Q: What is the target, and where does the binder sit?

A: It is a BRICHOS domain-containing protein from the frog Eleutherodactylus coqui, possibly just one domain of it. The binder, a nanobody, is modelled against several strands and the neighboring helices and loops.

Q: Here is the target sequence: MLLLGLFALFVNPLFADEAFQFVGQGYNGEREYHTVNINEQVKVVVLNVYSGAQSANAVFDYSQNIVAYQMPYKGICVLAHMDIATFPGLGRINEWIHTKREQKKDLEELHKHYFVTNQQVNDIAMYGNAVESLCWGIPTYWAREYNTPREELGAEGCAGIHLFCLRIGLCAGFHL

And here is the starting nanobody: EVQLVESGGGLVQAGGSLRLSCVASGIELSPLTTAWYRQPPGNERDWVATIFDDDTKYADSVKGRFTVSRDNAKNTLYLQMNSLEPEDTATYYCWDSQRIIWGQGTLVTVSS

The two are predicted to dock like this:
């Protein structure tokens, strides 16, 4: 009986299911409201930014190595496979939260660039409960990460998302 | 357990009004970002309105006709829908962005 209680205490303190919130500044000095919610048990991070028409929501699913970005004003979701070598892991997300709480202001933003394809996701339920909930009923497309932004010369339209310490570029050969 | 439960849907004549409610349990809506979406029959979900703190935003198709509000004491999100049109016929869903939770939906039918 007592040993079960001790195991629960050792498992929970570092990865509490509490949301982290902060206020940032957007491009034109507009306020942005960010929320980060980590569920360590299922290895999912939910990220939200409220920034008017630039608002976005995301799920990082580290058990499936899938990222999903939902853009309400664009009316779409985008899924991409996570590049484990370059995508920030749960440890990096926790470090960013710690730095923001200590009000250290010199965090560098990480840039991620995706080309959004015309390939629709056929069965969103395959990618876990969080991704399914984020994108349920919403047109959802596959995207592919690229590492050389200057090489993406064929893109017709691009959208930017500012999520926590991430700058996400999403470009497509169709309207975003 | 975190739940969102919508109510207030029904049949209404064009030009009429309806107020939808979304009661949250297991989570406090303030100051969270909460939204209304709708899914017309046979179509995909469309964003309708968002509230964060005191800030509200609306889809162009509903601006001036719909009002989103929140009663923190009742932990309830509202959607006041005025000047309803047949194109507003849909199942309306409450959504919490932080926990990525949908309600069960409430059907609104606007007849001509």
């Amino acid at each position: 009986m007592l040993l079960l209680g001790l195991f629960a205490l050792f498992v929970n303190p570092l990865f509490a299911d509490e949301a982290f919130q902060f206020v940032g500044q957007g491009y034109n000095g507009e306020r942005e409201y960010h929320t980060v919610n980590i569920n360590e048990q299922v290895k999912v991070v939910v990220l939200n930014v409220y920034s008017g028409a630039q608002s976005a929501n995301a799920v990082f699913d580290y058990s499936q190595n899938i990222v999903a970005y939902q853009m309400p004003y664009k009316g779409i979701c985008v899924l991409a496979h996570m590049d484990i070598a370059t995508f920030p892991g749960l440890g990096r997300i926790n470090e960013w939260i710690h730095t923001k709480r200590e009000q250290k202001k010199d965090l560098e933003e990480l840039h991620k660039h995706y080309f959004v394809t015309n390939q629709q996701v056929n069965d969103i339920a395959m990618y876990g409960n969080a991704v399914e909930s984020l994108c349920w009923g919403i047109p959802t497309y596959w995207a592919r990460e690229y590492n050389t932004p200057r090489e993406e010369l064929g893109a017709e339209g691009c959208a930017g998302i500012h999520l926590f310490c991430l700058r996400i570029g999403l470009c497509a050969g169709f309207h975003l | 357990e975190v739940q969102l439960v919508e109510s207030g849907g029904g049949l209404v004549q064009a030009g009429g009004s309806l107020r939808l409610s979304c009661v949250a349990s297991g989570i406090e809506l303030s100051p969270l970002t909460t939204a209304w979406y709708r899914q017309p029959p046979g179509n995909e979900r469309d964003w309708v309105a968002t509230i964060f703190d005191d800030d509200t935003k609306y889809a162009d198709s509903v601006k001036g006709r719909f009002t989103v509000s929140r009663d923190n004491a009742k932990n309830t999100l509202y959607l006041q829908m005025n000047s309803l049109e047949p194109e507003d016929t849909a199942t309306y869903y409450c959504w919490d962005s932080q926990r990525i939770i949908w309600g069960q939906g409430t059907l609104v039918t606007v007849s001509s």

How do they meet?

A: All structures and changes in binding here are computed rather than measured. Numbering runs sequentially along each chain, without an antibody scheme. The binder's CDR2 lies against target Y33 and Y50, while CDR3 reaches target N48 and a patch around V46, A130 and L134. Its framework meets target Q70, P72 and the loop around G137. This design is our initial baseline.

Q: What does D55G/Q98M do to the binder?

A: Predicted affinity decreases sharply. In the baseline, CDR2's D55 hydrogen-bonds to target Y50, and CDR3's Q98 rests against target A19 and T35. Glycine cannot supply that side-chain bond, but the variant has no reliable placement, and neither swap can be blamed alone.

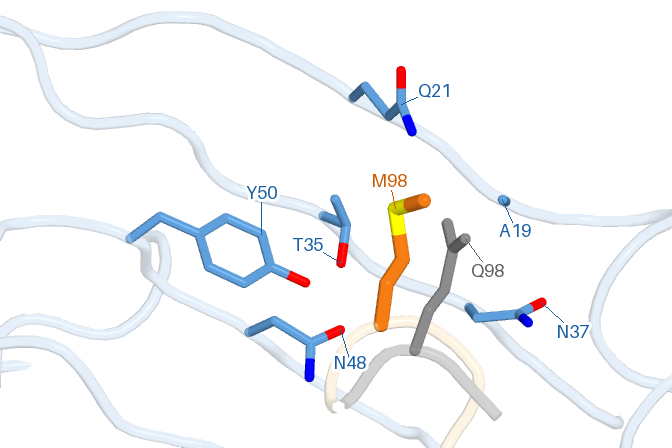
Q98M is shown near target A19, T35 and N48, with the old side chain gray, the new one orange and target residues blue. Throughout, dashed lines are the polar contacts of just the one model drawn; the discussion ignores those that don't recur across predictions.

Q: What about S97H/Q98F, both in CDR3?

A: The pair ranks far lower. Binder S97 bonds through its backbone to target N48, and two bulky rings might crowd that close approach. The model cannot place the variant with confidence, so this is an inference.

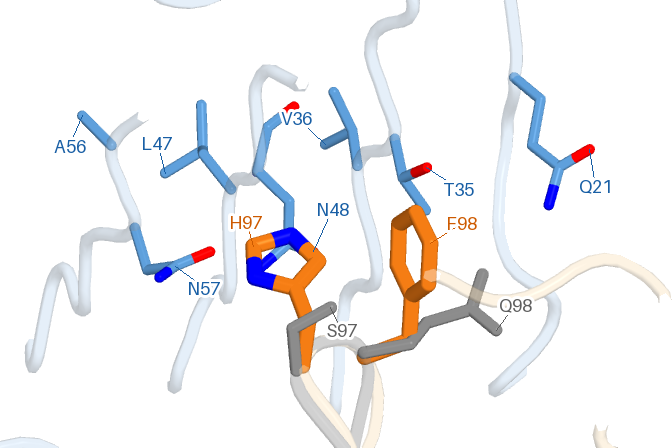
S97H/Q98F is overlaid on the baseline pose near target T35, N48 and N57.

Q: And T33I in CDR1 with K57M in CDR2?

A: T33I/K57M is strongly disfavored by the calculation. Both original residues graze target Y50, and K57 also brushes target G52 and Y73. Making them nonpolar leaves no dependable pose, a loss those faint contacts do not explain.

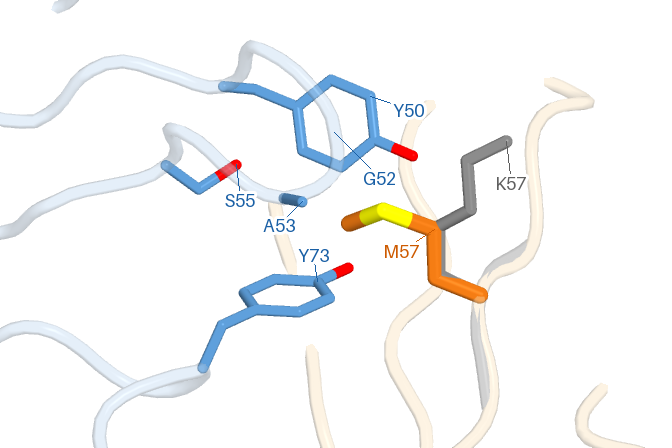
K57M is overlaid on the baseline pose near target Y50, G52 and Y73.

Q: How does D55Y/I100P fare?

A: It is predicted to impair binding severely, and its placement is uncertain. It replaces both the aspartate bonded to target Y50 and the CDR3 isoleucine nestled against target V46, A130 and S133. Tyrosine may be too bulky, or proline may distort the loop.

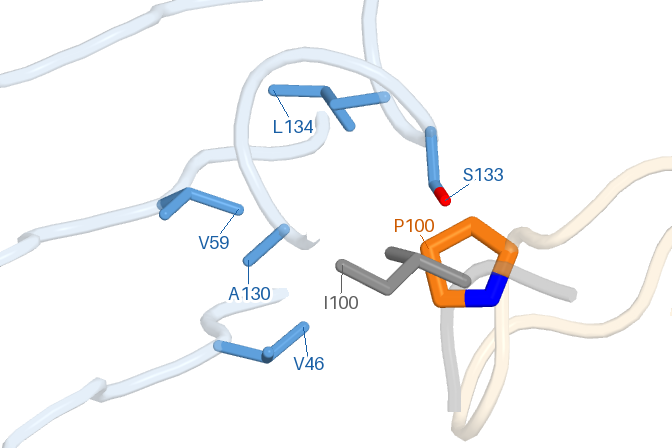
I100P is overlaid on the baseline pose beside target V46, A130 and S133.

Q: What happens with P31F in CDR1?

A: It ranks lower. The proline only skims target Q21, and phenylalanine finds no lasting contact. The larger ring apparently adds hydrophobic surface with nothing to bury it against.

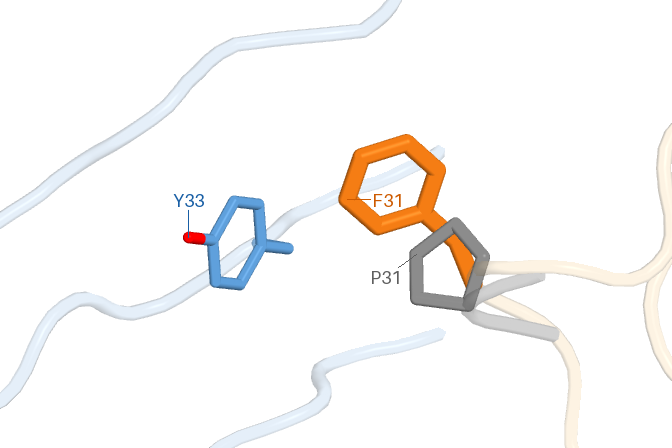
P31F appears near target Y33, with the old binder superposed on the new pose.

Q: And F52W in CDR2?

A: Predicted affinity decreases. Binder F52 lies against two target tyrosines, Y33 and Y50, whereas the tryptophan variant has no convincing placement. The bigger ring may fit that aromatic patch less well.

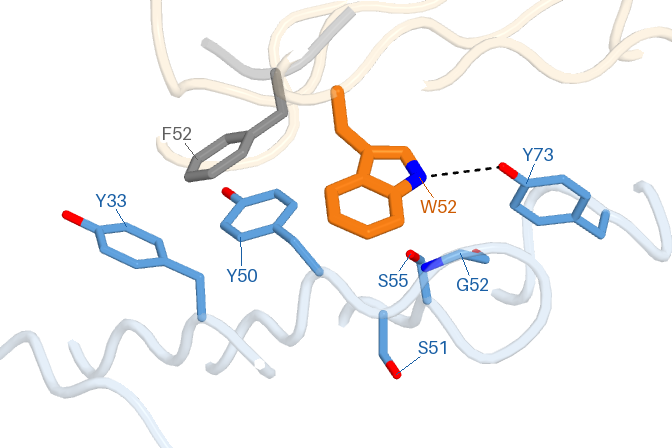
F52W is shown with target Y33 and Y50.

Q: What about its neighbor, D53R?

A: The calculation strongly disfavors it. Binder D53 has no persistent target contact, and with arginine the pose is unresolved. The charge is reversed, but the contacts offer no explanation.

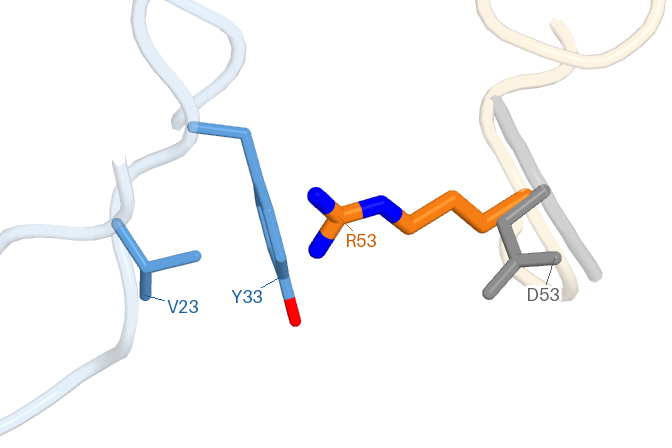
D53R is overlaid on the baseline pose near target V23 and Y33.

Q: What does I100H do?

A: It ranks far lower. Isoleucine suits the nonpolar side chains of target V46 and A130, and a flat, polar histidine probably matches them poorly. No trustworthy pose emerges.

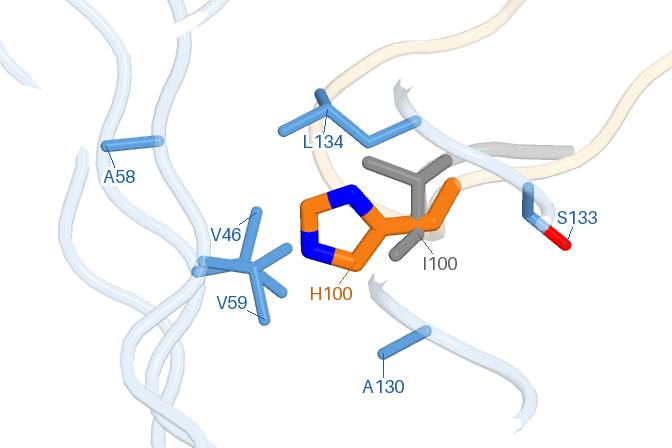
I100H is overlaid on the baseline pose among target V46, A130 and L134.

Q: How about F52W/Q98N?

A: Predicted affinity is about unchanged, so the baseline stays. The binder shifts: W52 keeps target Y33 but trades Y50 for Q21, F22 and V23, while N98 leaves target A19 and T35 to graze F15 and A16. Binder L32 gains a backbone bond to target Q21, but binder E44 and R45 lose their hold on the loop around target G137. The gains and losses seem to cancel.

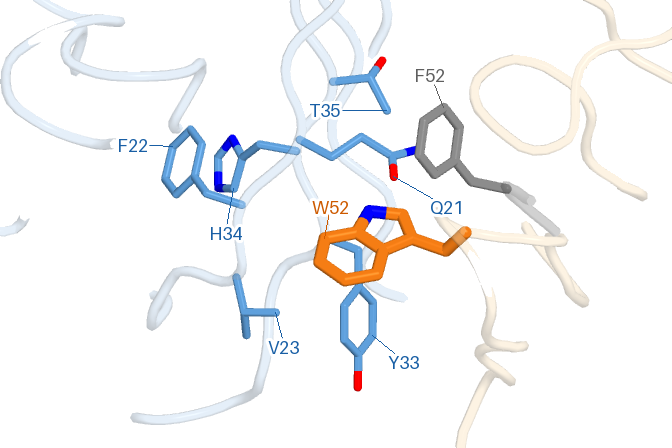
F52W appears with target Q21, F22, V23 and Y33, with the old binder superposed on the new pose.

Q: And D53R/I100L?

A: Predicted affinity increases, and this becomes the baseline. Binder R53 now leans on target Y33, as arginine often does with aromatic rings. L100 keeps target V46 and A130, adds L134, and makes a backbone hydrogen bond to S133. Since D53R alone ranks far lower, leucine may seat the binder in a way that lets arginine contribute, though I100L is not assessed alone.

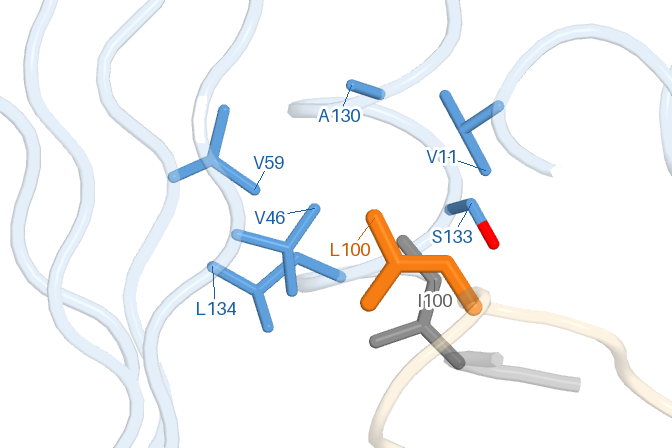
I100L is shown among target V46, A130, S133 and L134.

Q: From there, what does S97D/L100D do?

A: It is predicted to impair binding greatly. The baseline's S97 bonds to target N48 and its L100 covers the nonpolar patch, but the variant cannot be placed reliably. Burying a carboxylate is probably costly, although the two swaps cannot be separated.

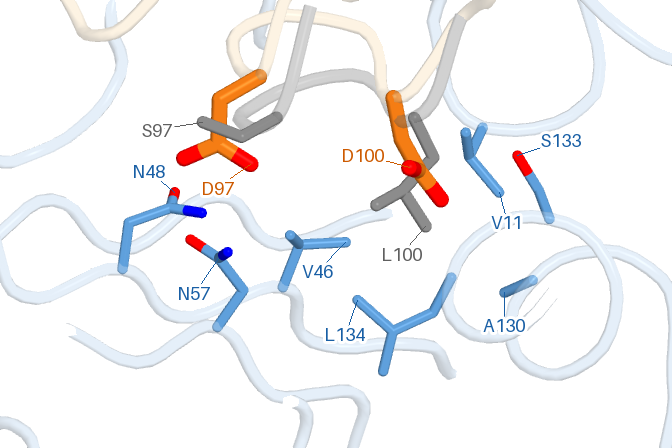
S97D/L100D is overlaid on the baseline pose near target V46, N48 and L134.

Q: And L100M alone?

A: Predicted affinity decreases steeply. Leucine's contacts with target V46, A130 and L134 give way to an uncertain pose. Methionine is also hydrophobic, so the patch seems to prefer the compact, branched shape that leucine and isoleucine share.

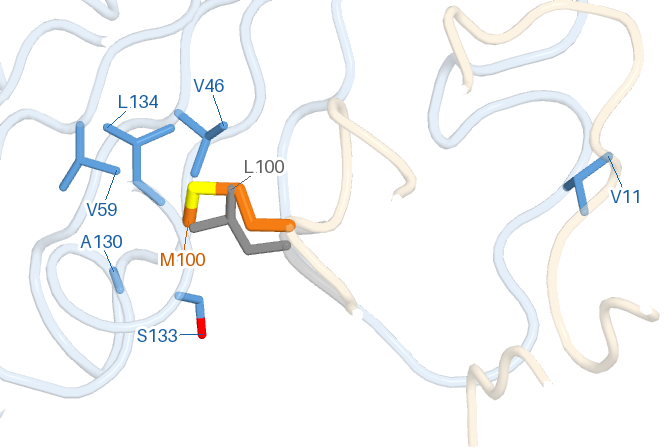
L100M is shown among target V46, A130 and L134.

Q: What comes of T33D?

A: It ranks higher and is carried forward. Aspartate, like threonine, only brushes target Y50. Elsewhere, binder K57 settles against target Y73, while binder T50 and W95 lose contact with target Y50 and N57, respectively. These changes do not clearly explain the gain.

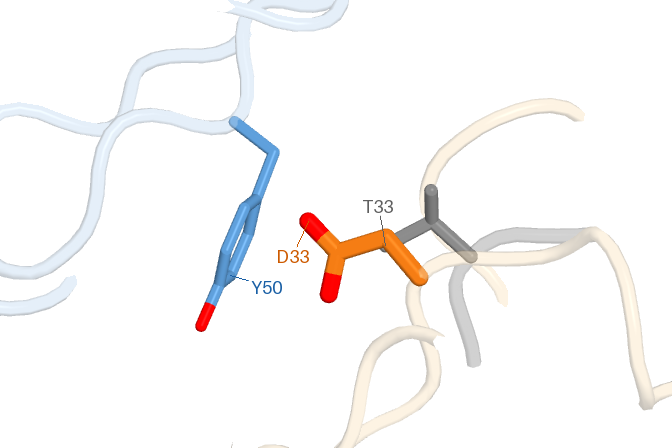
T33D is shown beside target Y50.

Q: What about D55N/K57L in CDR2?

A: The pair is favored by the calculation and joins the baseline. Binder residue 55 gives up its bond to target Y50 and just reaches Y33, while residue 57 moves from target Y73 to G52. The pose shifts, with binder D33 now hydrogen-bonding to target Y50 and binder W95 regaining target N57. The tyrosine may be better served by its new aspartate partner, but neither swap earns the credit alone.

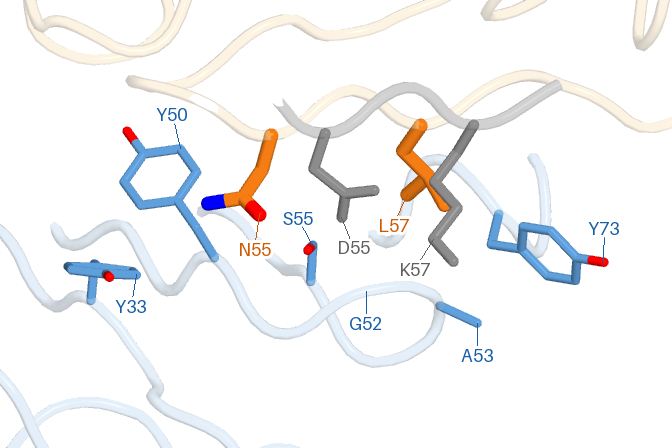
D55N/K57L is shown with target Y33, Y50, G52 and Y73.

Q: How does P31T fare?

A: It is predicted to improve binding and is kept. Neither proline nor threonine holds a steady target contact here. However, binder R53 gains hydrogen bonds to target T35 and the backbone of H34, and binder N55 closes onto target Y33. A small polar residue may let CDR1 relax in a way that proline or, on the starting design, phenylalanine does not.

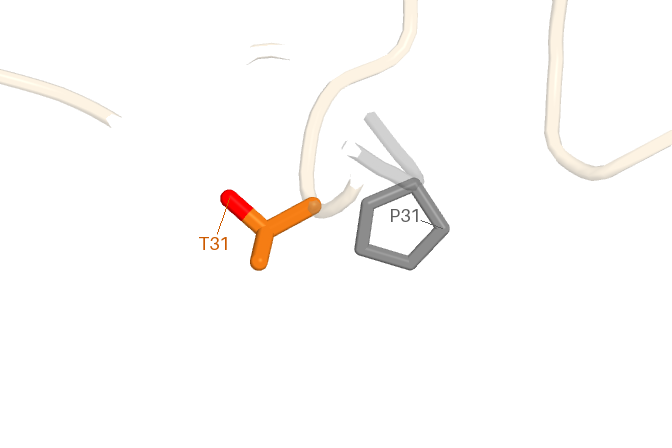
P31T is shown with the old binder superposed on the new pose and no target residue near enough to draw.

Q: And F52K/R99T?

A: That variant ranks far lower, leaving the baseline unchanged. Binder F52 rests on target Y33 and Y50, whereas CDR3's R99 hardly reaches target D17. Losing the aromatic ring is a plausible cause, but the swaps come together and the new pose is unreliable.

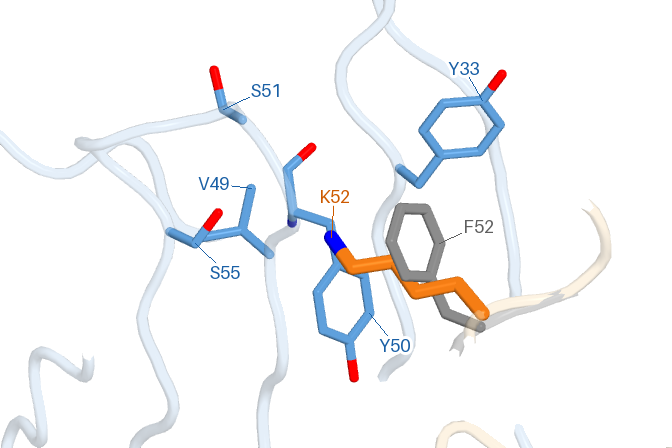
F52K is overlaid on the baseline pose near target Y33 and Y50.

Q: Which design ranks highest overall?

A: The one carrying P31T/T33D/D53R/D55N/K57L/I100L. It ranks far higher than the start, and its interface is predicted with confidence.

Its sequence is: EVQLVESGGGLVQAGGSLRLSCVASGIELSTLDTAWYRQPPGNERDWVATIFRDNTLYADSVKGRFTVSRDNAKNTLYLQMNSLEPEDTATYYCWDSQRLIWGQGTLVTVSS

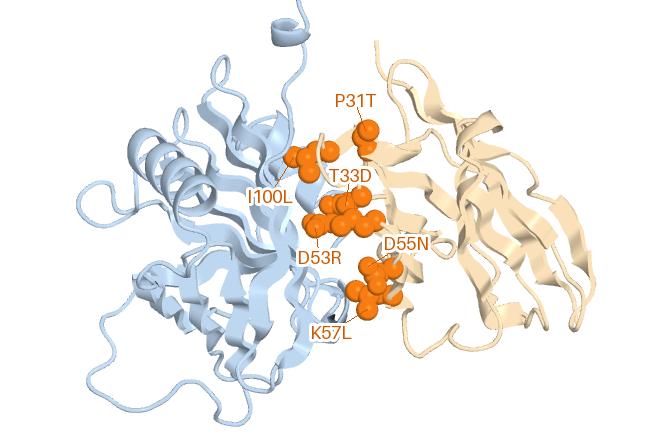
The whole final complex shows the target in pale blue, the binder in pale orange and the side chains changed from the start as orange spheres.

Q: So what does this target want from a binder?

A: The predictions favor a branched hydrophobic side chain at binder position 100, leucine in the best design, against target V46 and A130. They also favor phenylalanine at 52 against target Y33 and Y50. Around that ring, binder D33 hydrogen-bonds to target T35 and Y50, and binder R53 bonds to target H34 and T35, though arginine is favored only alongside L100. Binder N55 and L57 are favored as a pair, and T31 seems to help indirectly.

Several unchanged binder residues complete the modelled interface. S97 bonds to target N48 and Y50, W95 and W102 lie against target L134 and W136, respectively, Y37 bonds to target Q70, and R45 pairs its backbone with that of target G137.

The calculation disfavors histidine or methionine at binder position 100, phenylalanine at 31 and tryptophan alone at 52. Paired swaps also argue, less directly, against proline or aspartate at 100, histidine or aspartate at 97, and lysine at 52.